The target is an FeS cluster biogenesis domain-containing protein from Enterococcus.

Target sequence: MMELKMSQAVINKLEGYHSNEGTLLLDLDDGVGPYSKLGICSLDTSFRFLLVSDKEVPAPYTITLSSAVGPIYIKDYTANYFDQEPKLNLNERFQSIILETESGVVDRNVEIIDLRKQSF

Starting minibinder: SEENLSGEEMARAKRIHDELVERVKEELRKAGDRFVFDGVRIYNVGGETNFLIKATDRRTGYTAHLTSDRDTADAIMEDFKRFLAALLRQ

The two are predicted to dock like this:
């Protein structure tokens, strides 16, 4: 199982969203899957963390990355972007998460998107 | 793809989105200067259209999210007002 390494700053940011209370996906914004953004699709490679309520992770999220914040699920065909030693760091100035590998930067702004519905 | 909205469904979602943008901004203004409006986005969640409202809490720096699958701007705003009231008590 591949590890997604992350700085303490990224850990703190994800914990601020209470990521351990749901299912955490690292999703390529390509319009594929049951949690897709609707409307204008990005032409550039763009990843986002998705927090969802579902405990059973649906297809195509069949690959698991281990991490300091628990399991992170990815769409199987997107594993190619993670090459070797994928890691996350935080740009403190812009509060943006940077995804990189030994081969270089994959995405300079990985957003956190919380899709869990709230009850009042 | 099979998961894309039809033209009519997209137009309806956009009308709700635009109304939410205006109404959420007003509610946040009424609540003072505590929250920065970060927008409304539209997501497919399990085949259902969902509206995501984002606002950043200036006190903590974290972004609050409300995701709703309700069909009307009125229903979504009803939930948003309760959500905002809960946040303001923190």
């Amino acid at each position: 199982m591949m590890e997604l390494k992350m700085s303490q700053a990224v850990i703190n940011k994800l914990e601020g969203y209470h990521s351990n209370e749901g299912t955490l996906l690292l999703d390529l914004d390509d319009g594929v899957g049951p949690y897709s953004k609707l409307g204008i699709c990005s032409l550039d490679t763009s990843f986002r963390f998705l927090l969802v309520s579902d405990k059973e992770v649906p297809a195509p999220y069949t690959i698991t990355l281990s991490s300091a914040v628990g399991p992170i699920y990815i769409k199987d065909y997107t594993a190619n972007y993670f090459d070797q030693e994928p890691k996350l760091n935080l740009n403190e100035r812009f509060q943006s998460i940077i995804l990189e590998t030994e081969s270089g930067v994959v995405d300079r702004n990985v957003e956190i998107i919380d899709l869990r519905k709230q009850s009042f | 793809s099979e998961e894309n909205l039809s033209g009519e469904e997209m137009a309806r979602a956009k009308r709700i989105h635009d109304e939410l943008v205006e109404r959420v901004k007003e509610e946040l203004r009424k609540a003072g200067d505590r929250f920065v409006f970060d927008g409304v986005r539209i997501y497919n969640v399990g085949g259902e259209t969902n509206f995501l409202i984002k606002a950043t809490d200036r006190r903590t720096g974290y972004t609050a999210h409300l995701t709703s699958d309700r069909d009307t701007a009125d229903a979504i705003m009803e939930d948003f007002k309760r959500f905002l009231a809960a946040l303001l008590r923190q």

All structures and binding effects here come from computation, not measurement.

## Trial 1

Problem: Is F83W a good or bad idea for binding?

Solution: Neither, really; predicted binding holds steady. In binder helix 2, Phe83 rests against target Gln118 and Phe120. Tryptophan keeps only the Phe120 contact, so its larger ring seems to add nothing. The starting design remains the incumbent, the best so far.

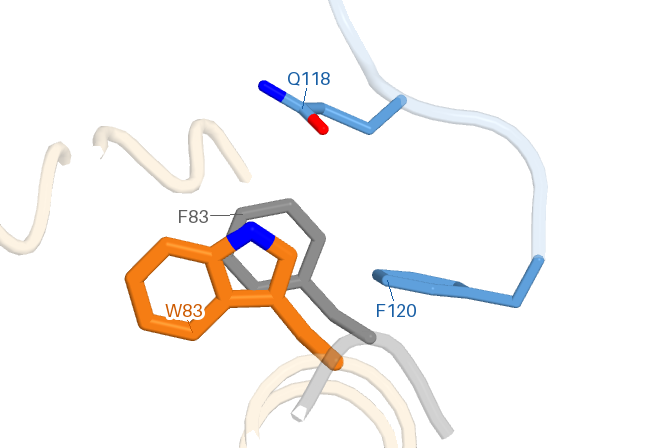
F83W beside target Gln118 and Phe120, with the old side chain gray, the new one orange and target residues blue. Each close-up shows one of several predicted models, with close polar atoms joined by dashes; a bond that most other predictions lack is treated as absent in the text.

## Trial 2

Problem: If I introduce Y43F, N44D, L66M and F83V, does binding go down?

Solution: Yes, predicted binding drops. Binder Tyr43 hydrogen-bonds to target Arg48, Asn44 pairs backbones with target Ser36, and Leu66 and Phe83 touch target Phe120. The variant cannot be placed reliably, and no single mutation can be blamed.

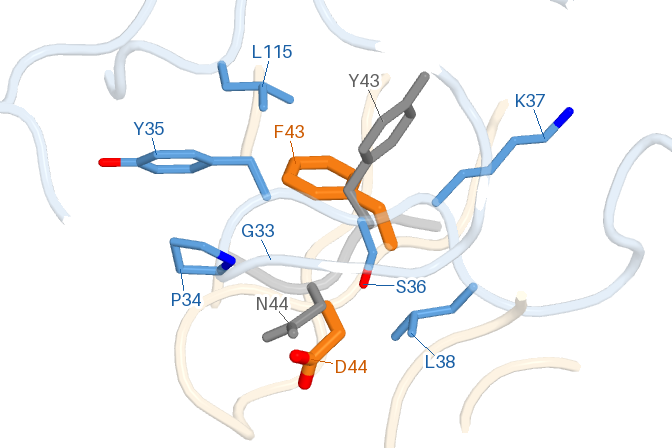
Y43F and N44D overlaid on the incumbent's pose, near target Ser36, Lys37 and Leu38.

## Trial 3

Problem: True or false: N50W changes binding very little.

Solution: False; modelled binding deteriorates. Asn50, in binder strand 2, only grazes target Lys117. Tryptophan may be too bulky here, though there is no dependable pose to confirm it.

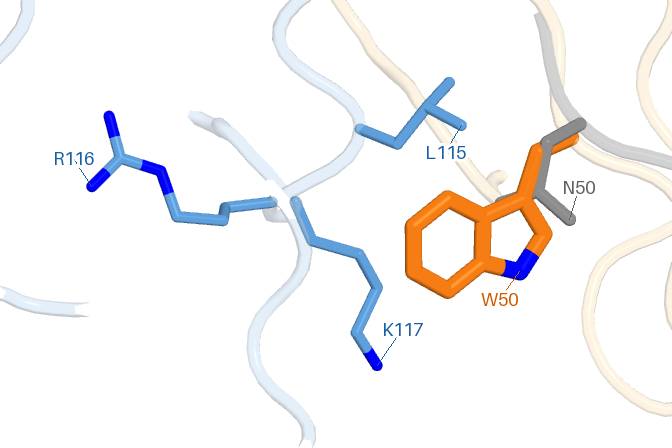
N50W near target Leu115, Arg116 and Lys117.

## Trial 4

Problem: What's the likely effect of I42K?

Solution: A loss in binding is expected. Ile42, in binder strand 1, lies against target Leu38, and their backbones hydrogen-bond. The variant's placement is uncertain, but a charged lysine plausibly suits that greasy neighbor poorly.

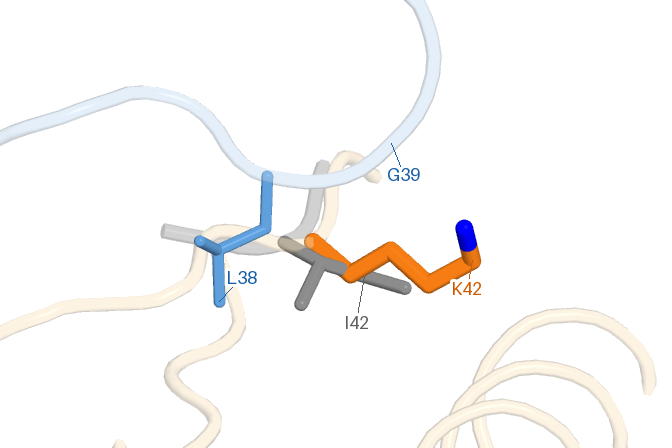
I42K overlaid on the incumbent's pose, beside target Leu38 and Gly39.

## Trial 5

Problem: What is the net effect of R41E?

Solution: A large predicted gain. In binder strand 1, Arg41 forms a salt bridge with target Glu111. Glutamate instead lies against target Lys37 and bridges to it, which apparently outweighs the like charge of Glu111 nearby. This variant becomes the incumbent.

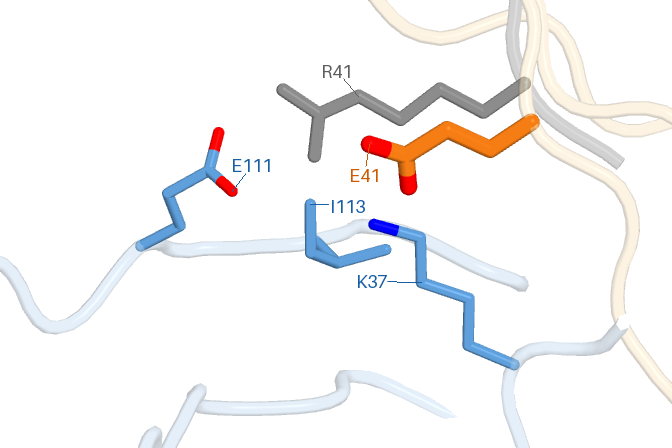
R41E with target Lys37, Glu111 and Ile113.

## Trial 6

Problem: F83S: good idea or bad idea?

Solution: Bad idea; computed binding drops. Serine still touches target Phe120 but loses target Gln118, while binder Leu87 replaces binder Arg82 against Phe120. Since tryptophan is tolerated, position 83 probably needs a broad nonpolar surface.

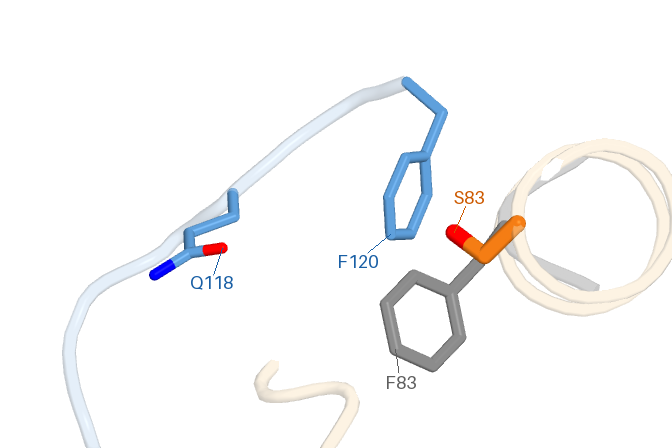
F83S beside target Gln118 and Phe120.

## Trial 7

Problem: If I introduce L52Y, Y62W, L66F and D69W, does binding go down?

Solution: Yes, it is predicted to fall. The binder shifts: its residue 62 leaves target Gly16 and Tyr17 for Arg93, Phe94 and Gln95, and backbone bonds to target Pro34 and Ser36 vanish. Binder Tyr52 still meets target Ile113, but Phe66 loses steady contact, and Trp69 trades a salt bridge with target Lys117 for added packing and a hydrogen bond. The new contacts seem not to repay the losses.

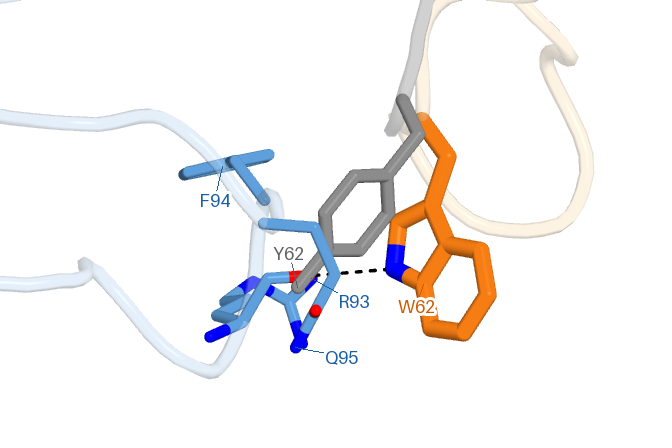
Y62W near target Arg93, Phe94 and Gln95, with the old binder overlaid on the new pose.

## Trial 8

Problem: True or false: Y62L changes binding very little.

Solution: False; predicted binding improves. In binder strand 3, both side chains sit against Gly16 and Tyr17 of a target helix, so the contacts alone don't explain the gain. A wholly nonpolar residue may suit this patch better. Y62L is carried forward.

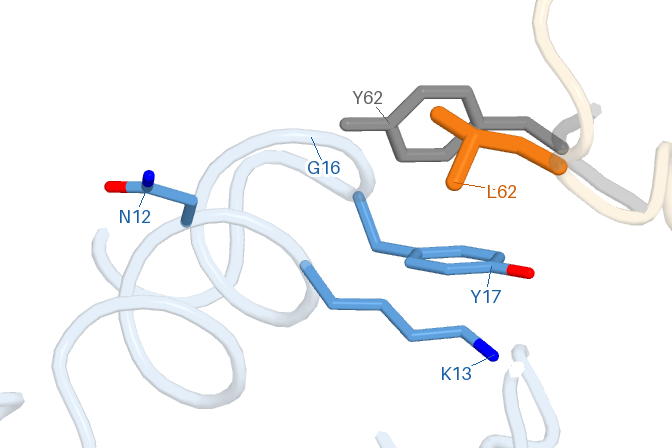
Y62L beside target Lys13, Gly16 and Tyr17.

## Trial 9

Problem: What's the likely effect of T67L?

Solution: A gain in binding is expected. Thr67, in binder strand 3, hydrogen-bonds to the backbone of target Asp114 and touches target Leu115. Leucine gives up the bond but keeps the packing, and binder Leu52 switches from target Ile113 to Leu115. This hydrophobic cluster may outweigh the lost bond and reduced packing on target Ile113 and Tyr17. T67L joins the incumbent.

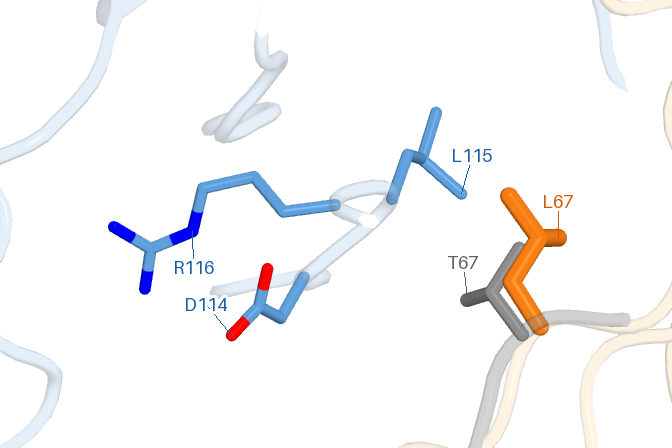
T67L with target Asp114, Leu115 and Arg116.

## Trial 10

Problem: What is the net effect of L62F?

Solution: No net effect is predicted, and binder Leu62 stays. Phenylalanine covers the same target residues, Gly16 and Tyr17. A ring is thus tolerated, suggesting that tyrosine's drawback is its hydroxyl.

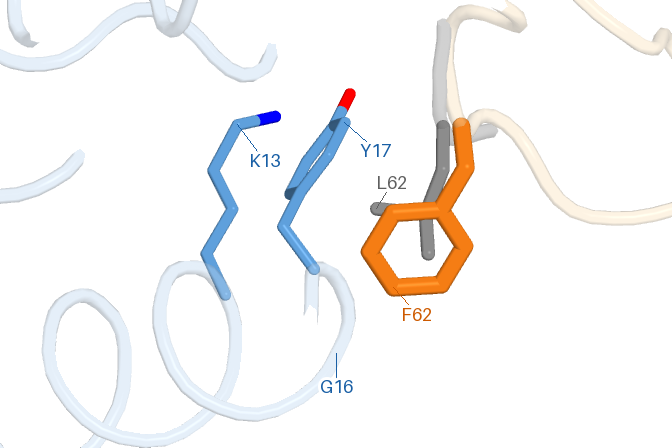
L62F beside target Lys13, Gly16 and Tyr17.

## Trial 11

Problem: Is T63W a good or bad idea?

Solution: Bad idea; modelled binding drops steeply. In binder strand 3, the Thr63 backbone hydrogen-bonds to target Tyr17. Tryptophan loses that bond and presses against target Tyr17, Glu111 and Ile112, while binder Leu62 loses the target helix. The added bulk seems to pry this patch apart.

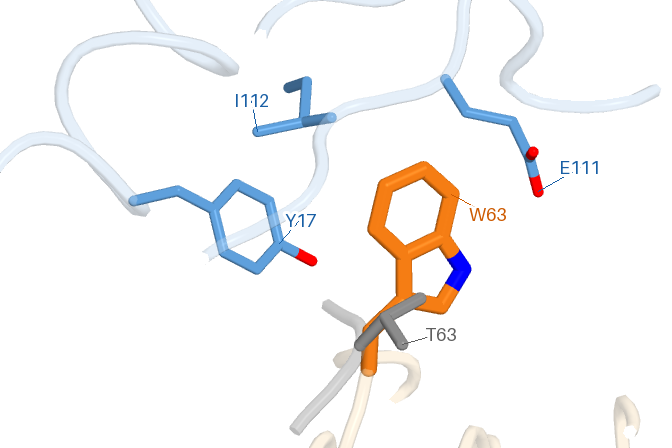
T63W with target Tyr17, Glu111 and Ile112.

## Trial 12

Problem: If I introduce L62E, T63E, D79E and R82E, does binding go down?

Solution: Yes, predicted binding falls sharply. Binder Glu63 hydrogen-bonds to target Tyr17, but the other new glutamates make no lasting contact. Position 62 leaves the target helix, position 82 leaves target Phe120, and binder His65 loses its bond to target Ile112. So much charge probably suits these largely nonpolar patches badly.

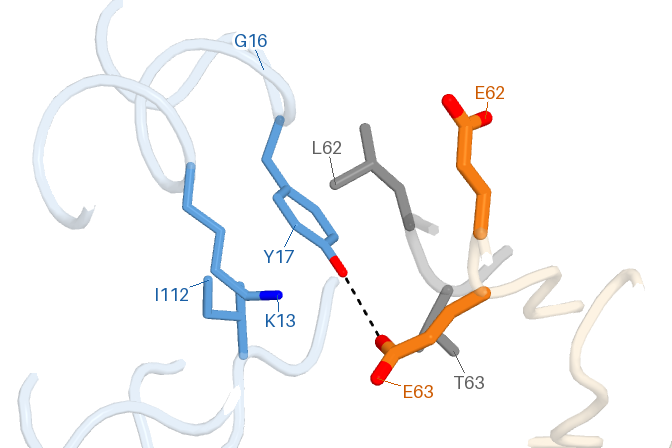
L62E and T63E near target Gly16, Tyr17 and Ile112.

## Trial 13

Problem: True or false: together, A13L, G46L, T56F and D79E change binding very little.

Solution: False; computed binding improves. In a binder loop, Leu46 keeps glycine's backbone bond to target Pro34 and adds packing against target Tyr35. Binder Glu79 settles on target Phe120, which the shorter aspartate only brushes. Binder Leu13 grazes target Leu38, binder Asn44 leaves it, and binder Phe56 makes no steady contact. Added packing may explain the gain, though no mutation earns sole credit. All four are carried forward.

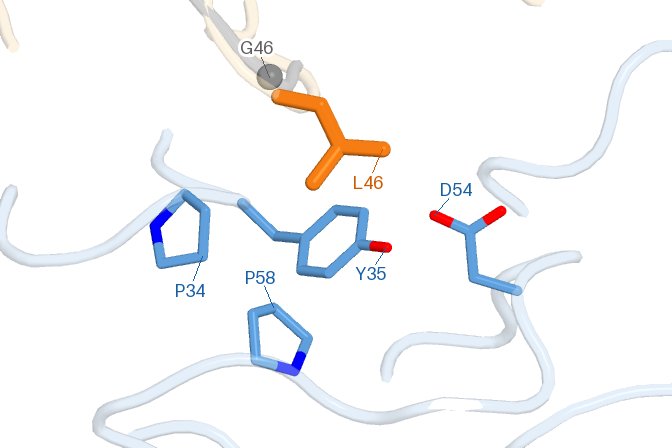
G46L near target Pro34 and Tyr35.

## Trial 14

Problem: What's the likely effect of E2V, T63V, H65F and R70K?

Solution: No real change is expected, and the incumbent stands. Binder Val2 and Phe65 give up hydrogen bonds to target Gly39 and Ile112 but gain packing on target Leu38 and Tyr17, respectively, perhaps an even trade. Binder Val63 preserves the backbone bond to Tyr17, and position 70 still lacks steady contact.

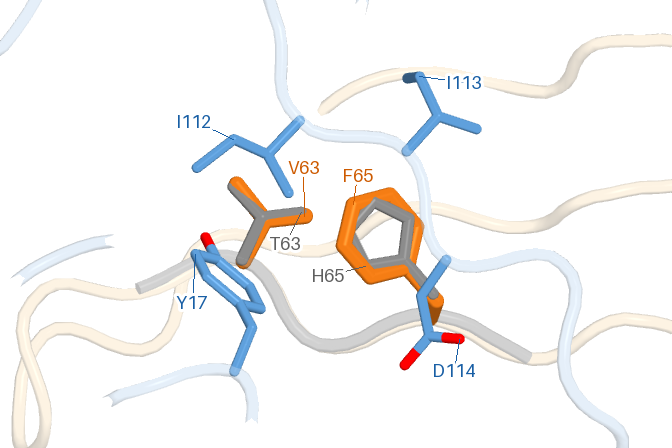
H65F and T63V with target Tyr17, Ile112, Ile113 and Asp114.

## Trial 15

Problem: What is the net effect of D69N?

Solution: None is predicted, so binder Asp69 stays. This loop residue forms a salt bridge with target Lys117, which neutral asparagine merely skims. The bridge appears to contribute little.

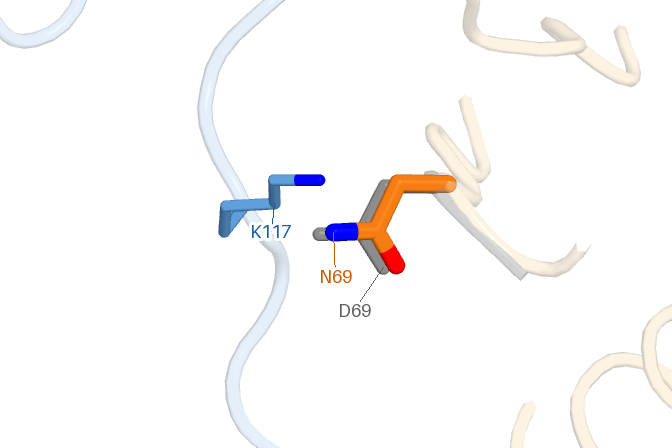
D69N beside target Lys117.

## Trial 16

Problem: Y43D, L46I, K54V and H65T: good idea or bad idea?

Solution: Bad idea; predicted binding plunges, and no reliable pose emerges. Binder Tyr43 touches target Ser36, Lys37, Arg48 and Leu115, a surface aspartate is unlikely to cover. Also at risk are binder Leu46's packing on target Tyr35, Lys54's salt bridge with target Glu111 and His65's bond to target Ile112. Their shares cannot be separated.

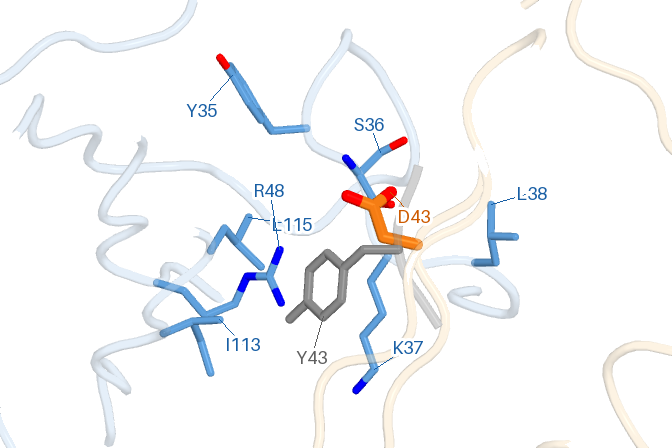
Y43D overlaid on the incumbent's pose, near target Ser36, Lys37, Arg48 and Leu115.

## Trial 17

Problem: If I introduce E2G, does binding go down?

Solution: No, modelled binding holds steady. Glycine loses the hydrogen bond from binder Glu2 to the backbone of target Gly39, a loop contact that seems dispensable. The incumbent is unchanged.

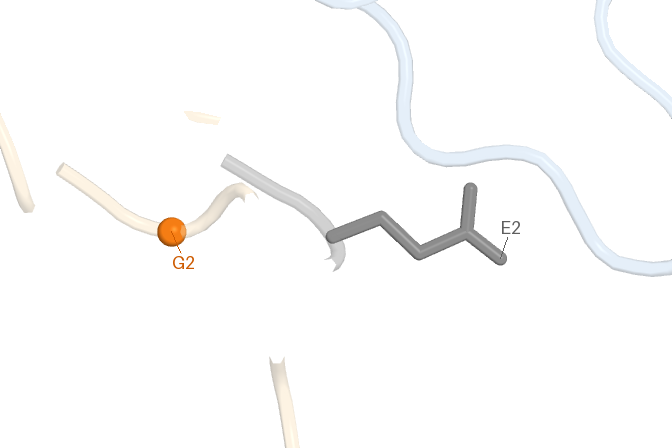
E2G with the old binder overlaid on the new pose and no target residue close enough to draw.

## What the predictions favor

The best design overall carries A13L, R41E, G46L, T56F, Y62L, T67L and D79E, and is predicted to bind far better than the start.

Final sequence: SEENLSGEEMARLKRIHDELVERVKEELRKAGDRFVFDGVEIYNVLGETNFLIKAFDRRTGLTAHLLSDRDTADAIMEEFKRFLAALLRQ

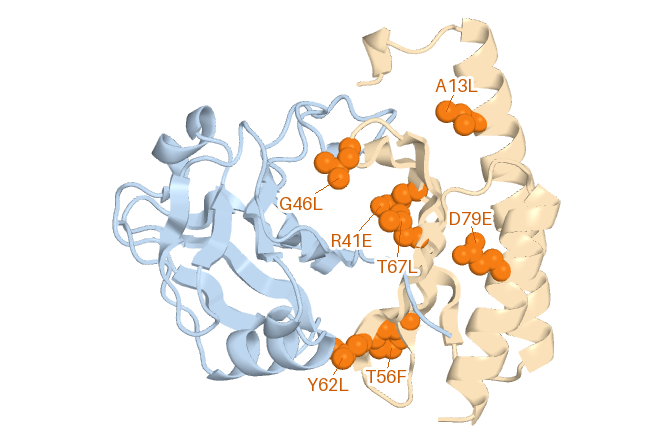
The final complex, with the target pale blue, the binder pale orange and side chains that differ from the start as orange spheres.

The predictions favor a binder whose strand 1 and following loop pair backbones with target Pro34, Ser36 and Leu38. Binder Glu41, facing target Lys37, gives the largest predicted gain. Beside it, keep hydrophobic Ile42 and probably Tyr43, though the latter is changed only in combinations.

Along binder strand 3, they favor leucine or phenylalanine at 62 against target Gly16 and Tyr17, a small residue at 63, and leucine at 67 against target Leu115. Binder position 83 prefers an aromatic ring against target Phe120. Binder Leu46 and Glu79 add packing but are supported only as part of a group, while the polar contacts at binder positions 2 and 69 look optional.

On the binder, the predictions argue against tryptophan at 50 or 63, lysine at 42, serine at 83, and loading the nonpolar contact patches with several glutamates at once.